# Fitting an antibody to a TrmB family regulator

How does an antibody grip a surface that mixes flexible, positively charged arginines with hydrophobic patches and small polar side chains? Any charge or polar group it covers loses water and needs a partner in return. That is the problem posed by this largely helical site on a TrmB family transcriptional regulator from the DPANN group.

Target sequence: MSLNPYERAILSVLLNSRRSLTTGEIAERSRISWNTAEKYLKYLMERGWVKRSQWGSRYYWKAIVKHRY

Starting antibody Fv: VH: QVQLQESGPGLVKPSETLSLTCSVSGASISDDFWIWIRQPAGKGLEWIGRFYKGLGPSYNPSLRSRVTMSVDTSKNQFSLKLTSVTAADTAVYYCARNDPSLSSLFEAAYWGQGTLVTVSS VL: DIQMTQSPATLSASVGDRVSITCRASQSIDYALAWYQQKPGKAPKLLIYKADNLASGVPSRFSGSGSGSEFTLTISSLQPDDFAIYYCQQNYNMLSTFGQGTKVEIK

Structure prediction before any mutation:
Amino acid sequence: MSLNPYERAILSVLLNSRRSLTTGEIAERSRISWNTAEKYLKYLMERGWVKRSQWGSRYYWKAIVKHRY
Amino acid sequence: QVQLQESGPGLVKPSETLSLTCSVSGASISDDFWIWIRQPAGKGLEWIGRFYKGLGPSYNPSLRSRVTMSVDTSKNQFSLKLTSVTAADTAVYYCARNDPSLSSLFEAAYWGQGTLVTVSS
Amino acid sequence: DIQMTQSPATLSASVGDRVSITCRASQSIDYALAWYQQKPGKAPKLLIYKADNLASGVPSRFSGSGSGSEFTLTISSLQPDDFAIYYCQQNYNMLSTFGQGTKVEIK
Repeated sequence: MSLNPYERAILSVLLNSRRSLTTGEIAERSRISWNTAEKYLKYLMERGWVKRSQWGSRYYWKAIVKHRY
Repeated sequence: QVQLQESGPGLVKPSETLSLTCSVSGASISDDFWIWIRQPAGKGLEWIGRFYKGLGPSYNPSLRSRVTMSVDTSKNQFSLKLTSVTAADTAVYYCARNDPSLSSLFEAAYWGQGTLVTVSS
Repeated sequence: DIQMTQSPATLSASVGDRVSITCRASQSIDYALAWYQQKPGKAPKLLIYKADNLASGVPSRFSGSGSGSEFTLTISSLQPDDFAIYYCQQNYNMLSTFGQGTKVEIK
């Protein structure tokens, strides 16, 4: 299953960072809404493209390296 | 293999609209990030913008008021319009595409050969 | 707006030299930096992405380093094929900016 443009934008933002990013940081850098970012981050996680961790009350996201598109 | 070819008029009069088309083979225009870049003679590269179907374009802020990008999925083409041109818009114009096999999606990995557009009366 | 400044503007070197080109961003851009090579009359060619990853088919004498606001392209042993203009490009926030270019020419 191919990635749509939102998922590709989000993944590229994550791949350009060596640290985990919050949903808000991803939304800001991808130039999409927070709700859109959360929606597609969840889809990416379900398909093994990203992983999520929690620090306090916030979720942080990181790309799983070397996926084919 | 992905191939990109720019086409359009070589000469545009001042104050008119520059229109270019990038014809794409070997990939669907709807599946990826598409880029326009220009280069005036003897000068550096200038990023014009990036188009994603569904998200729409991102434009260089200095050009945003004059630039429109669009796609025609039936012809597998994506297009650039730049309005109100001046001599400063004379340049070689390139279309480009990312390489989806890279672990980064915003770089121009595939380039057309470029087309010169001259703005002159 | 994120501005990219390259130095030097022109670099004269001999075959076999180790050469380095610097690119500086006006703010932190994390690792969102690419390097391109352009020869006369041709479209640019991607060399490095995400600061230090070699693009497919690029010789191993090319390497990238840096993060944040300062980045370096290094050619460990300059070859005749490497005389060209080099550009950096930032991709931090869905907008992009090229540096002004660095010409590497024969001494």

All structures here are computed models, and all outcomes are predictions rather than measurements. Numbering runs sequentially along each chain. Each design is made from the parent sequence, meaning the best so far, and its substitutions are kept only if it improves on that parent.

## Heavy-chain Asn98Glu and Pro100Trp

Do glutamate in place of heavy-chain Asn98 and tryptophan in place of Pro100 make the antibody less effective at binding?

Yes, it is predicted to be less effective. Both original CDR-H3 residues only graze target Arg8, and the variant has no reliable pose. Tryptophan may crowd the site or alter a loop shape that proline supports.

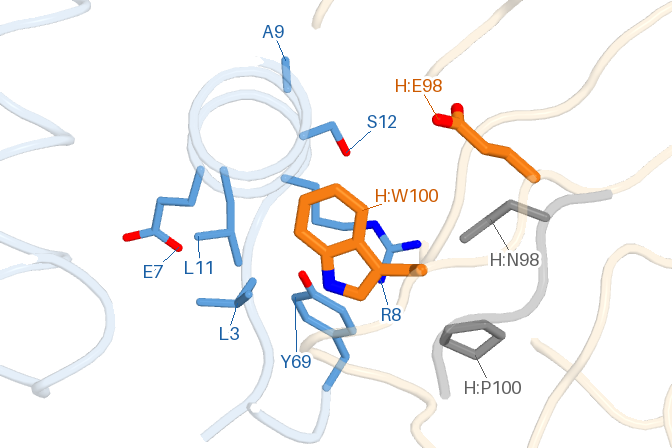
Heavy-chain Asn98Glu and Pro100Trp on the parent's pose near target Arg8 and Tyr69, with old side chains gray, new ones orange and target residues blue. Here and below, any dashes link polar atoms that lie close in one sampled model; only those that persist from model to model count as bonds in the text.

## Heavy-chain Glu107Thr and light-chain Tyr92Phe

Assume threonine in place of heavy-chain Glu107 and phenylalanine in place of light-chain Tyr92. Is binding predicted to drop?

No, it is predicted to rise, and this becomes the parent sequence. In CDR-L3, phenylalanine rests against target Arg29 as tyrosine does, suggesting that the hydroxyl is dispensable. Heavy-chain position 107 has no lasting contact either way, but Leu102 in the same loop gains contacts with target Arg8, Leu11 and Ser12. Neither substitution can be credited alone.

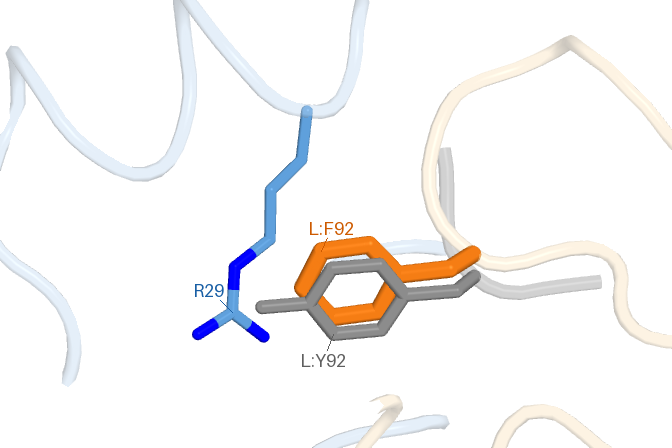
Light-chain Tyr92Phe beside target Arg29.

## Heavy-chain Leu55Val and Phe106Gln

Would valine in place of heavy-chain Leu55 and glutamine in place of Phe106 disrupt binding?

Yes, predicted binding is severely disrupted. In the parent, CDR-H2 Leu55 covers target Pro5 and Tyr6, while CDR-H3 Phe106 lies against target Ser12. The variant cannot be placed with confidence, perhaps because both replacements offer less hydrophobic surface.

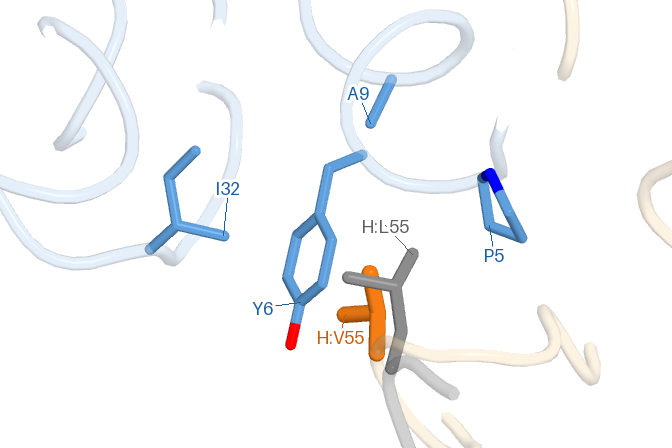
Heavy-chain Leu55Val near target Pro5 and Tyr6.

## Heavy-chain Lys53Pro and Ser103Pro

Proline in place of both heavy-chain Lys53 and Ser103: gain, loss or wash?

A predicted gain, and both join the parent sequence. Position 53 goes from no steady contact to brushing target Pro5. Position 103 trades glancing contacts with target Leu15 and Asn16 for packing against Tyr69. Light-chain Asp30 gains a hydrogen bond to the backbone of target Arg18, although heavy-chain Leu102 loses its recent contacts. The prolines may stiffen their loops, and removing a lysine may suit this positive surface.

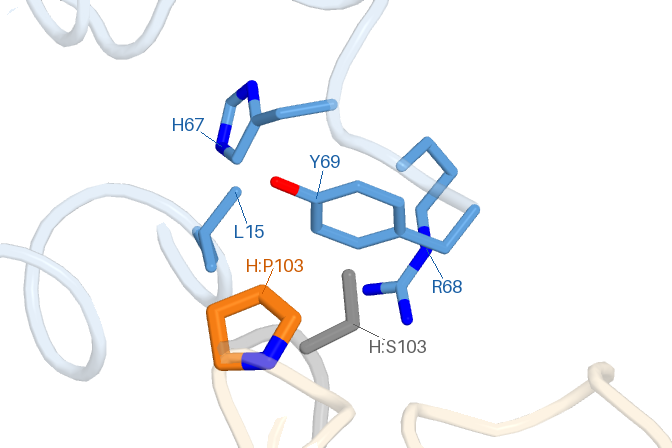
Heavy-chain Ser103Pro near target Leu15 and Tyr69, with the old antibody laid onto the new pose.

## Heavy-chain Pro103Gly and light-chain Asp30Ile

What affinity change is expected with glycine in place of heavy-chain Pro103 and isoleucine in place of light-chain Asp30?

A large predicted decrease, with no dependable pose. Glycine lacks the ring that meets target Tyr69, and isoleucine cannot reproduce the salt bridge from CDR-L1 Asp30 to target Arg29. Either loss could be responsible.

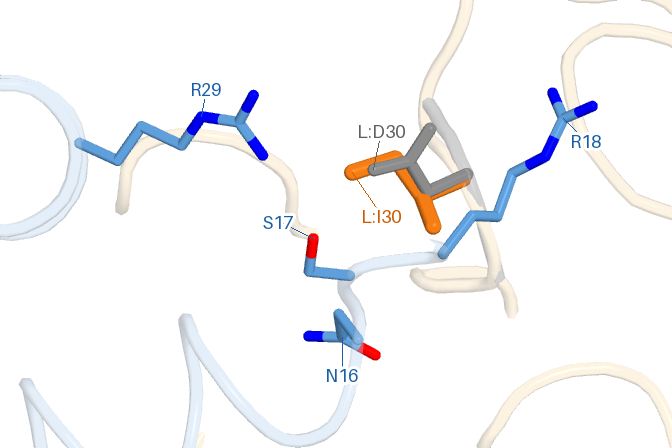
Light-chain Asp30Ile on the parent's pose, near target Arg18 and Arg29.

## Heavy-chain Tyr52Phe and Pro103Glu

Is a design with phenylalanine in place of heavy-chain Tyr52 and glutamate in place of Pro103 likely to gain or lose affinity?

It is predicted to lose affinity. Phenylalanine keeps the contact with target Pro5 and adds Arg8, while glutamate lies against target Leu15 instead of Tyr69. The light chain gives up some contacts with target Asn16 and Arg18, so the cost may arise away from the substitutions.

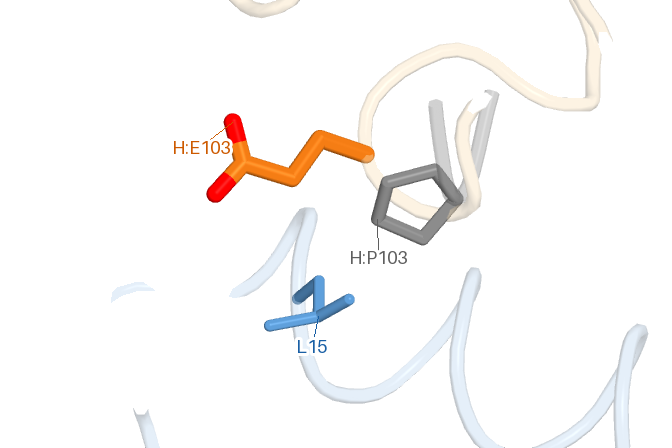
Heavy-chain Pro103Glu near target Leu15, with the old antibody laid onto the new pose.

## Heavy-chain Ser104Asn and light-chain Asn91Ile

Do asparagine in place of heavy-chain Ser104 and isoleucine in place of light-chain Asn91 make binding less effective?

Yes, far less effective in the model. Position 104 loses its faint contacts with target Arg8 and Ser12, and position 91 still only skims target Asn16. Light-chain Asp30 loses its hydrogen bond to target Arg18, and its neighbour Tyr31 its packing against target Asn16 and Ser17. A disturbed CDR-L1 may outweigh new packing by heavy-chain Leu102.

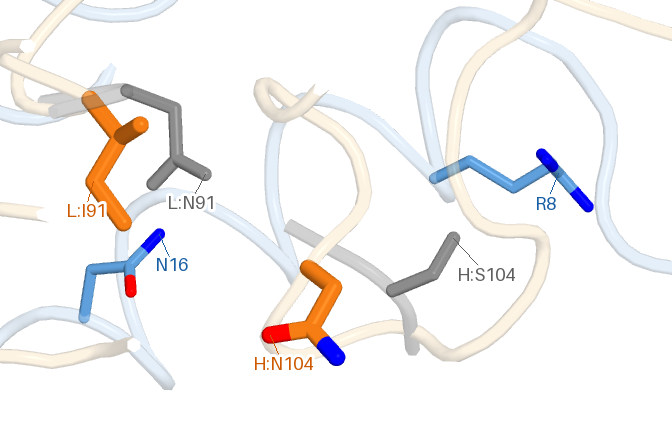
Heavy-chain Ser104Asn and light-chain Asn91Ile with target Arg8 and Asn16.

## Light-chain Tyr31Arg and Leu95Trp

Assume arginine in place of light-chain Tyr31 and tryptophan in place of Leu95. Is binding predicted to drop?

Yes, it is predicted to drop sharply, and the pose becomes uncertain. Tyr31 normally spans target Asn16, Ser17 and Arg18, while the antibody's Leu95 meets target Arg31. The new arginine may be repelled by target Arg18, and tryptophan may be too bulky.

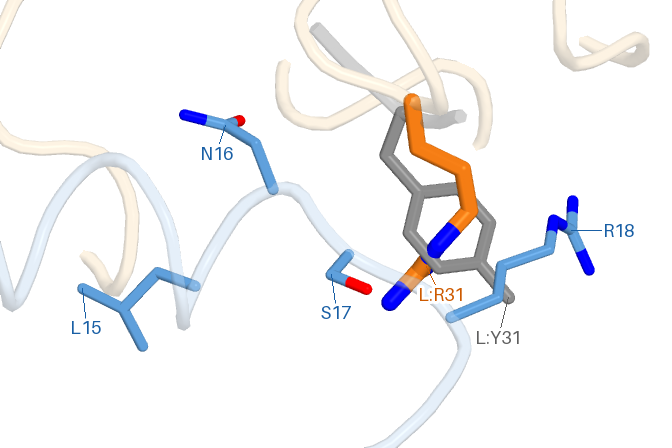
Light-chain Tyr31Arg beside target Asn16, Ser17 and Arg18.

## Heavy-chain Asn98Ala and Pro100Trp

Would alanine in place of heavy-chain Asn98 and tryptophan in place of Pro100 disrupt binding?

Yes, modelled binding suffers greatly, and no clear pose emerges. The original residues' slight contacts with target Arg8 do not explain so large a loss. Tryptophan is common to both designs at these positions, but so is the removal of Asn98.

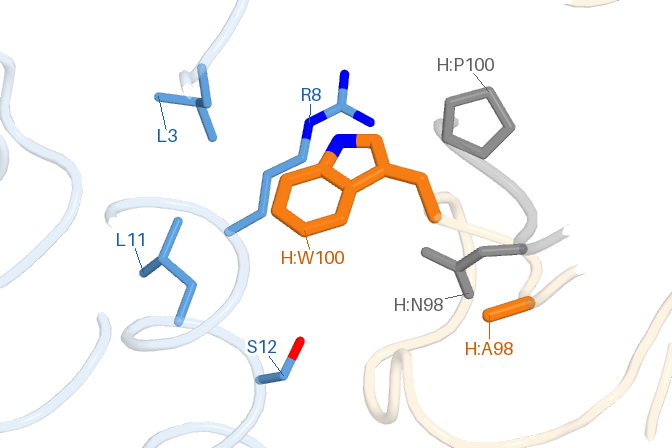
Heavy-chain Asn98Ala and Pro100Trp near target Arg8 and Leu11.

## Heavy-chain Leu105Arg and light-chain Asp30Tyr

Arginine in place of heavy-chain Leu105, with tyrosine in place of light-chain Asp30: gain, loss or wash?

A large predicted loss, without a trustworthy pose. In CDR-H3, Leu105 sits against target Ser12 and Leu15, and its backbone hydrogen-bonds to that serine. The design adds a positive charge there and removes the acid paired with target Arg29, both plausibly costly among so many arginines.

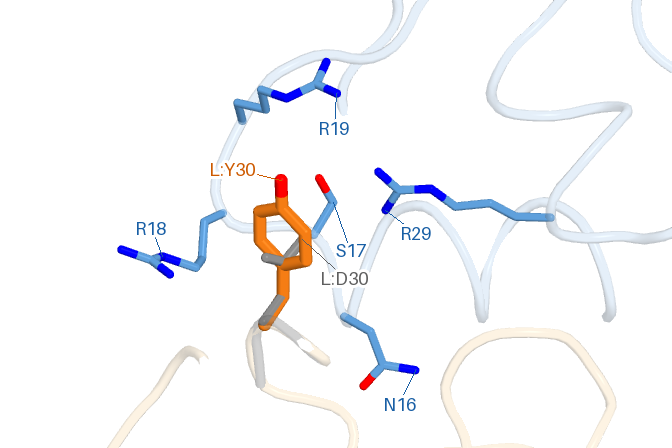
Light-chain Asp30Tyr on the parent's pose, near target Arg18 and Arg29.

## Heavy-chain Tyr52Met and Leu105Lys

How is affinity expected to change with methionine in place of heavy-chain Tyr52 and lysine in place of Leu105?

A steep decrease is expected, and the pose is unresolved. Methionine removes the flat ring that meets target Pro5, while lysine brings a charge where leucine touches the hydrophobic target Leu15. Both may be poor matches.

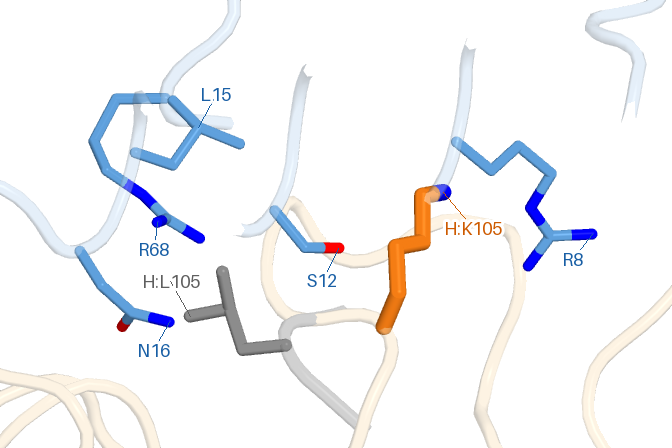
Heavy-chain Leu105Lys on the parent's pose, near target Ser12 and Leu15.

## Heavy-chain Leu105Phe and light-chain Asp30Ser

With phenylalanine in place of heavy-chain Leu105 and serine in place of light-chain Asp30, is affinity likely to rise or fall?

It is predicted to fall a long way, again with no settled pose. Phenylalanine is hydrophobic but may fit poorly against target Ser12 and Leu15. Serine can hydrogen-bond but cannot form a salt bridge with target Arg29. Three different replacements of Asp30 now accompany large losses, which suggests that its charge matters, though none is tested alone.

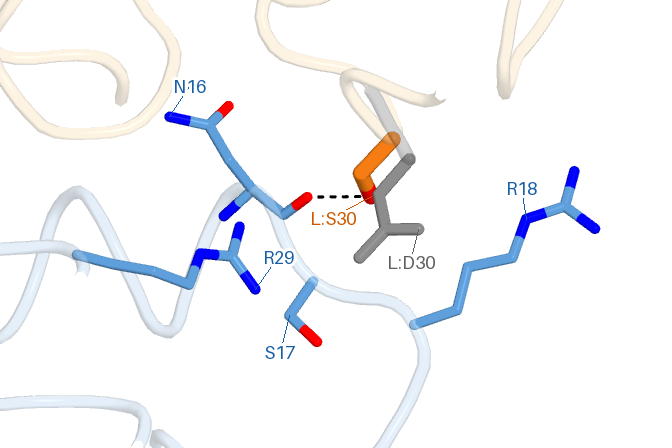
Light-chain Asp30Ser near target Ser17, Arg18 and Arg29.

## Heavy-chain Leu105Tyr and light-chain Met94Phe

Do tyrosine in place of heavy-chain Leu105 and phenylalanine in place of light-chain Met94 render the antibody less effective?

Yes, its computed binding is weaker. Tyrosine preserves the contacts with target Ser12 but exchanges Leu15 for Arg8. Methionine touches target Ala9, Ser30 and Arg31, whereas phenylalanine keeps only Arg31 and adds a backbone hydrogen bond with Arg29. Rigid rings may follow this surface less closely than the original side chains.

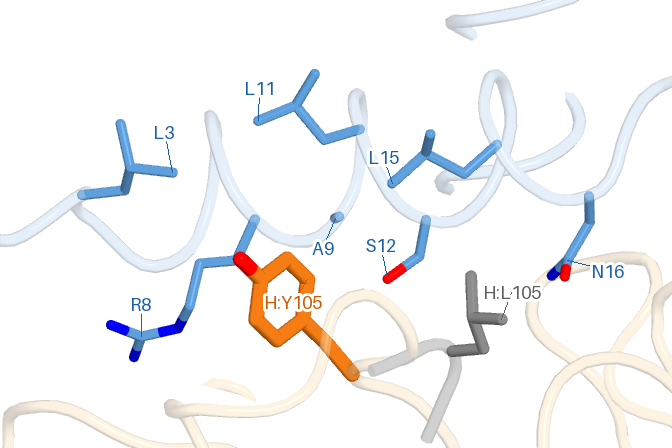
Heavy-chain Leu105Tyr near target Arg8, Ser12 and Leu15.

## Heavy-chain Gly56Ser and light-chain Asn93Asp

Assume serine in place of heavy-chain Gly56 and aspartate in place of light-chain Asn93. Is binding predicted to drop?

No, it is predicted to rise greatly, and this becomes the parent sequence. Aspartate retains asparagine's backbone hydrogen bond to target Arg31 and adds a salt bridge to it, while giving up packing against Arg29. Heavy-chain position 56 makes no steady contact before or after, and three hydrogen bonds disappear elsewhere. The new charge pair is the likeliest explanation, although serine may contribute indirectly.

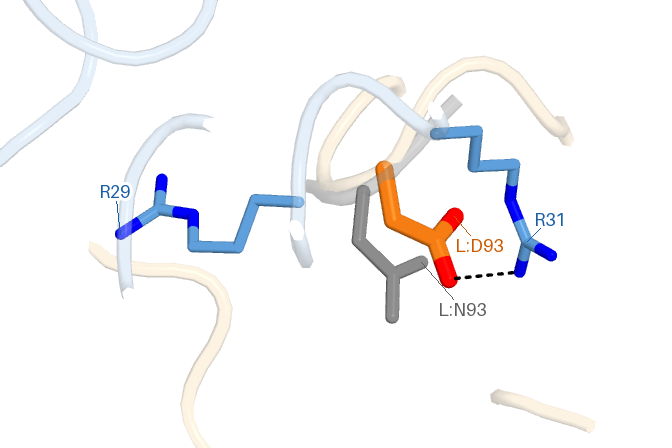
Light-chain Asn93Asp with target Arg29 and Arg31.

## Heavy-chain Tyr52Leu and Ser101Glu

Would leucine in place of heavy-chain Tyr52 and glutamate in place of Ser101 disrupt binding?

Yes, the predicted disruption is large. Leucine loses tyrosine's hold on target Pro5, while glutamate, like serine, only grazes target Tyr69. The antibody shifts, gaining some contacts but losing those of heavy-chain Phe33 with target Pro5 and heavy-chain Ser104 with target Leu11. The tyrosine may help seat the heavy chain.

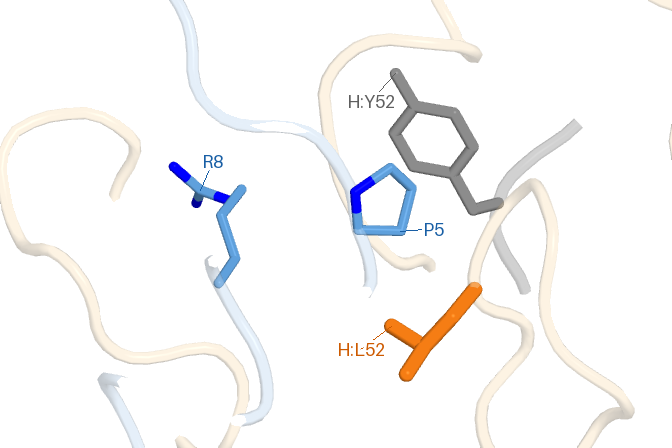
Heavy-chain Tyr52Leu near target Pro5 and Arg8.

## Heavy-chain Asp31His and light-chain Leu95Phe

Histidine in place of heavy-chain Asp31, with phenylalanine in place of light-chain Leu95: gain, loss or wash?

A large predicted loss. Like the residues they replace, the CDR-H1 histidine brushes target Arg8 and the phenylalanine rests on target Arg31. However, light-chain Asp93 loses its backbone hydrogen bond to target Arg31. That, or the loss of negative charge near Arg8, may contribute.

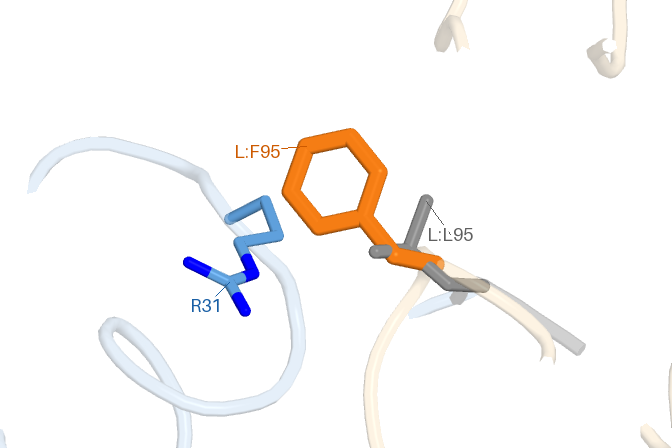
Light-chain Leu95Phe beside target Arg31.

## What does this target want from a binder?

The best design overall is the one that adds heavy-chain Ser56 and light-chain Asp93. It also carries heavy-chain Pro53, Pro103 and Thr107 and light-chain Phe92, and it is predicted to bind far better than the starting antibody.

Its sequence: VH: QVQLQESGPGLVKPSETLSLTCSVSGASISDDFWIWIRQPAGKGLEWIGRFYPGLSPSYNPSLRSRVTMSVDTSKNQFSLKLTSVTAADTAVYYCARNDPSLPSLFTAAYWGQGTLVTVSS VL: DIQMTQSPATLSASVGDRVSITCRASQSIDYALAWYQQKPGKAPKLLIYKADNLASGVPSRFSGSGSGSEFTLTISSLQPDDFAIYYCQQNFDMLSTFGQGTKVEIK

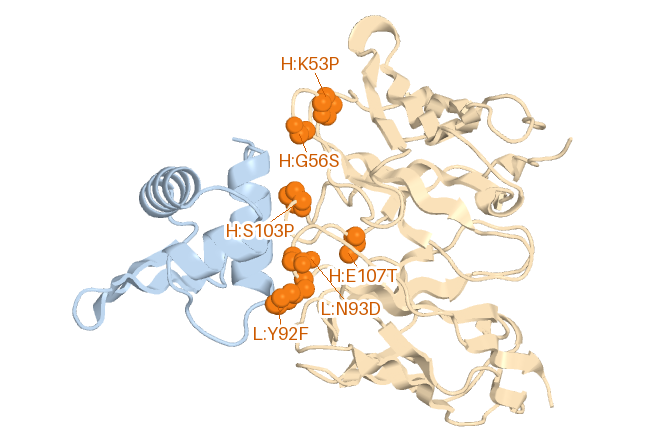
The whole final complex, with the target pale blue, the antibody pale orange and side chains that differ from the start as orange spheres.

The predictions favor acidic partners for the target's arginines: heavy-chain Asp32 for Arg8, light-chain Asp30 for Arg18 and Arg29, and light-chain Asp93 for Arg31. Placement seems to matter more than net charge, since designs adding glutamate at heavy-chain position 98, 101 or 103 fare worse.

Around those charges, they favor close packing. Heavy-chain Phe33, Tyr52 and Leu55 gather on target Pro5. Heavy-chain Pro103 meets target Arg8 and Tyr69, while heavy-chain Leu105 and Phe106 cover the target helix from Arg8 to Leu15. Light-chain Tyr31 lies along target Asn16 to Arg18, and light-chain Phe92, Met94 and Leu95 offer nonpolar surface to target Arg29 through Arg31.

They disfavor removing light-chain Asp30, adding positive charge at heavy-chain 105 or light-chain 31, and replacing heavy-chain Tyr52 or Pro103. Bulky aromatic rings also fare poorly at heavy-chain 100 and 105 and light-chain 94 and 95. Because every design changes two residues at once, each preference at a single position remains an inference.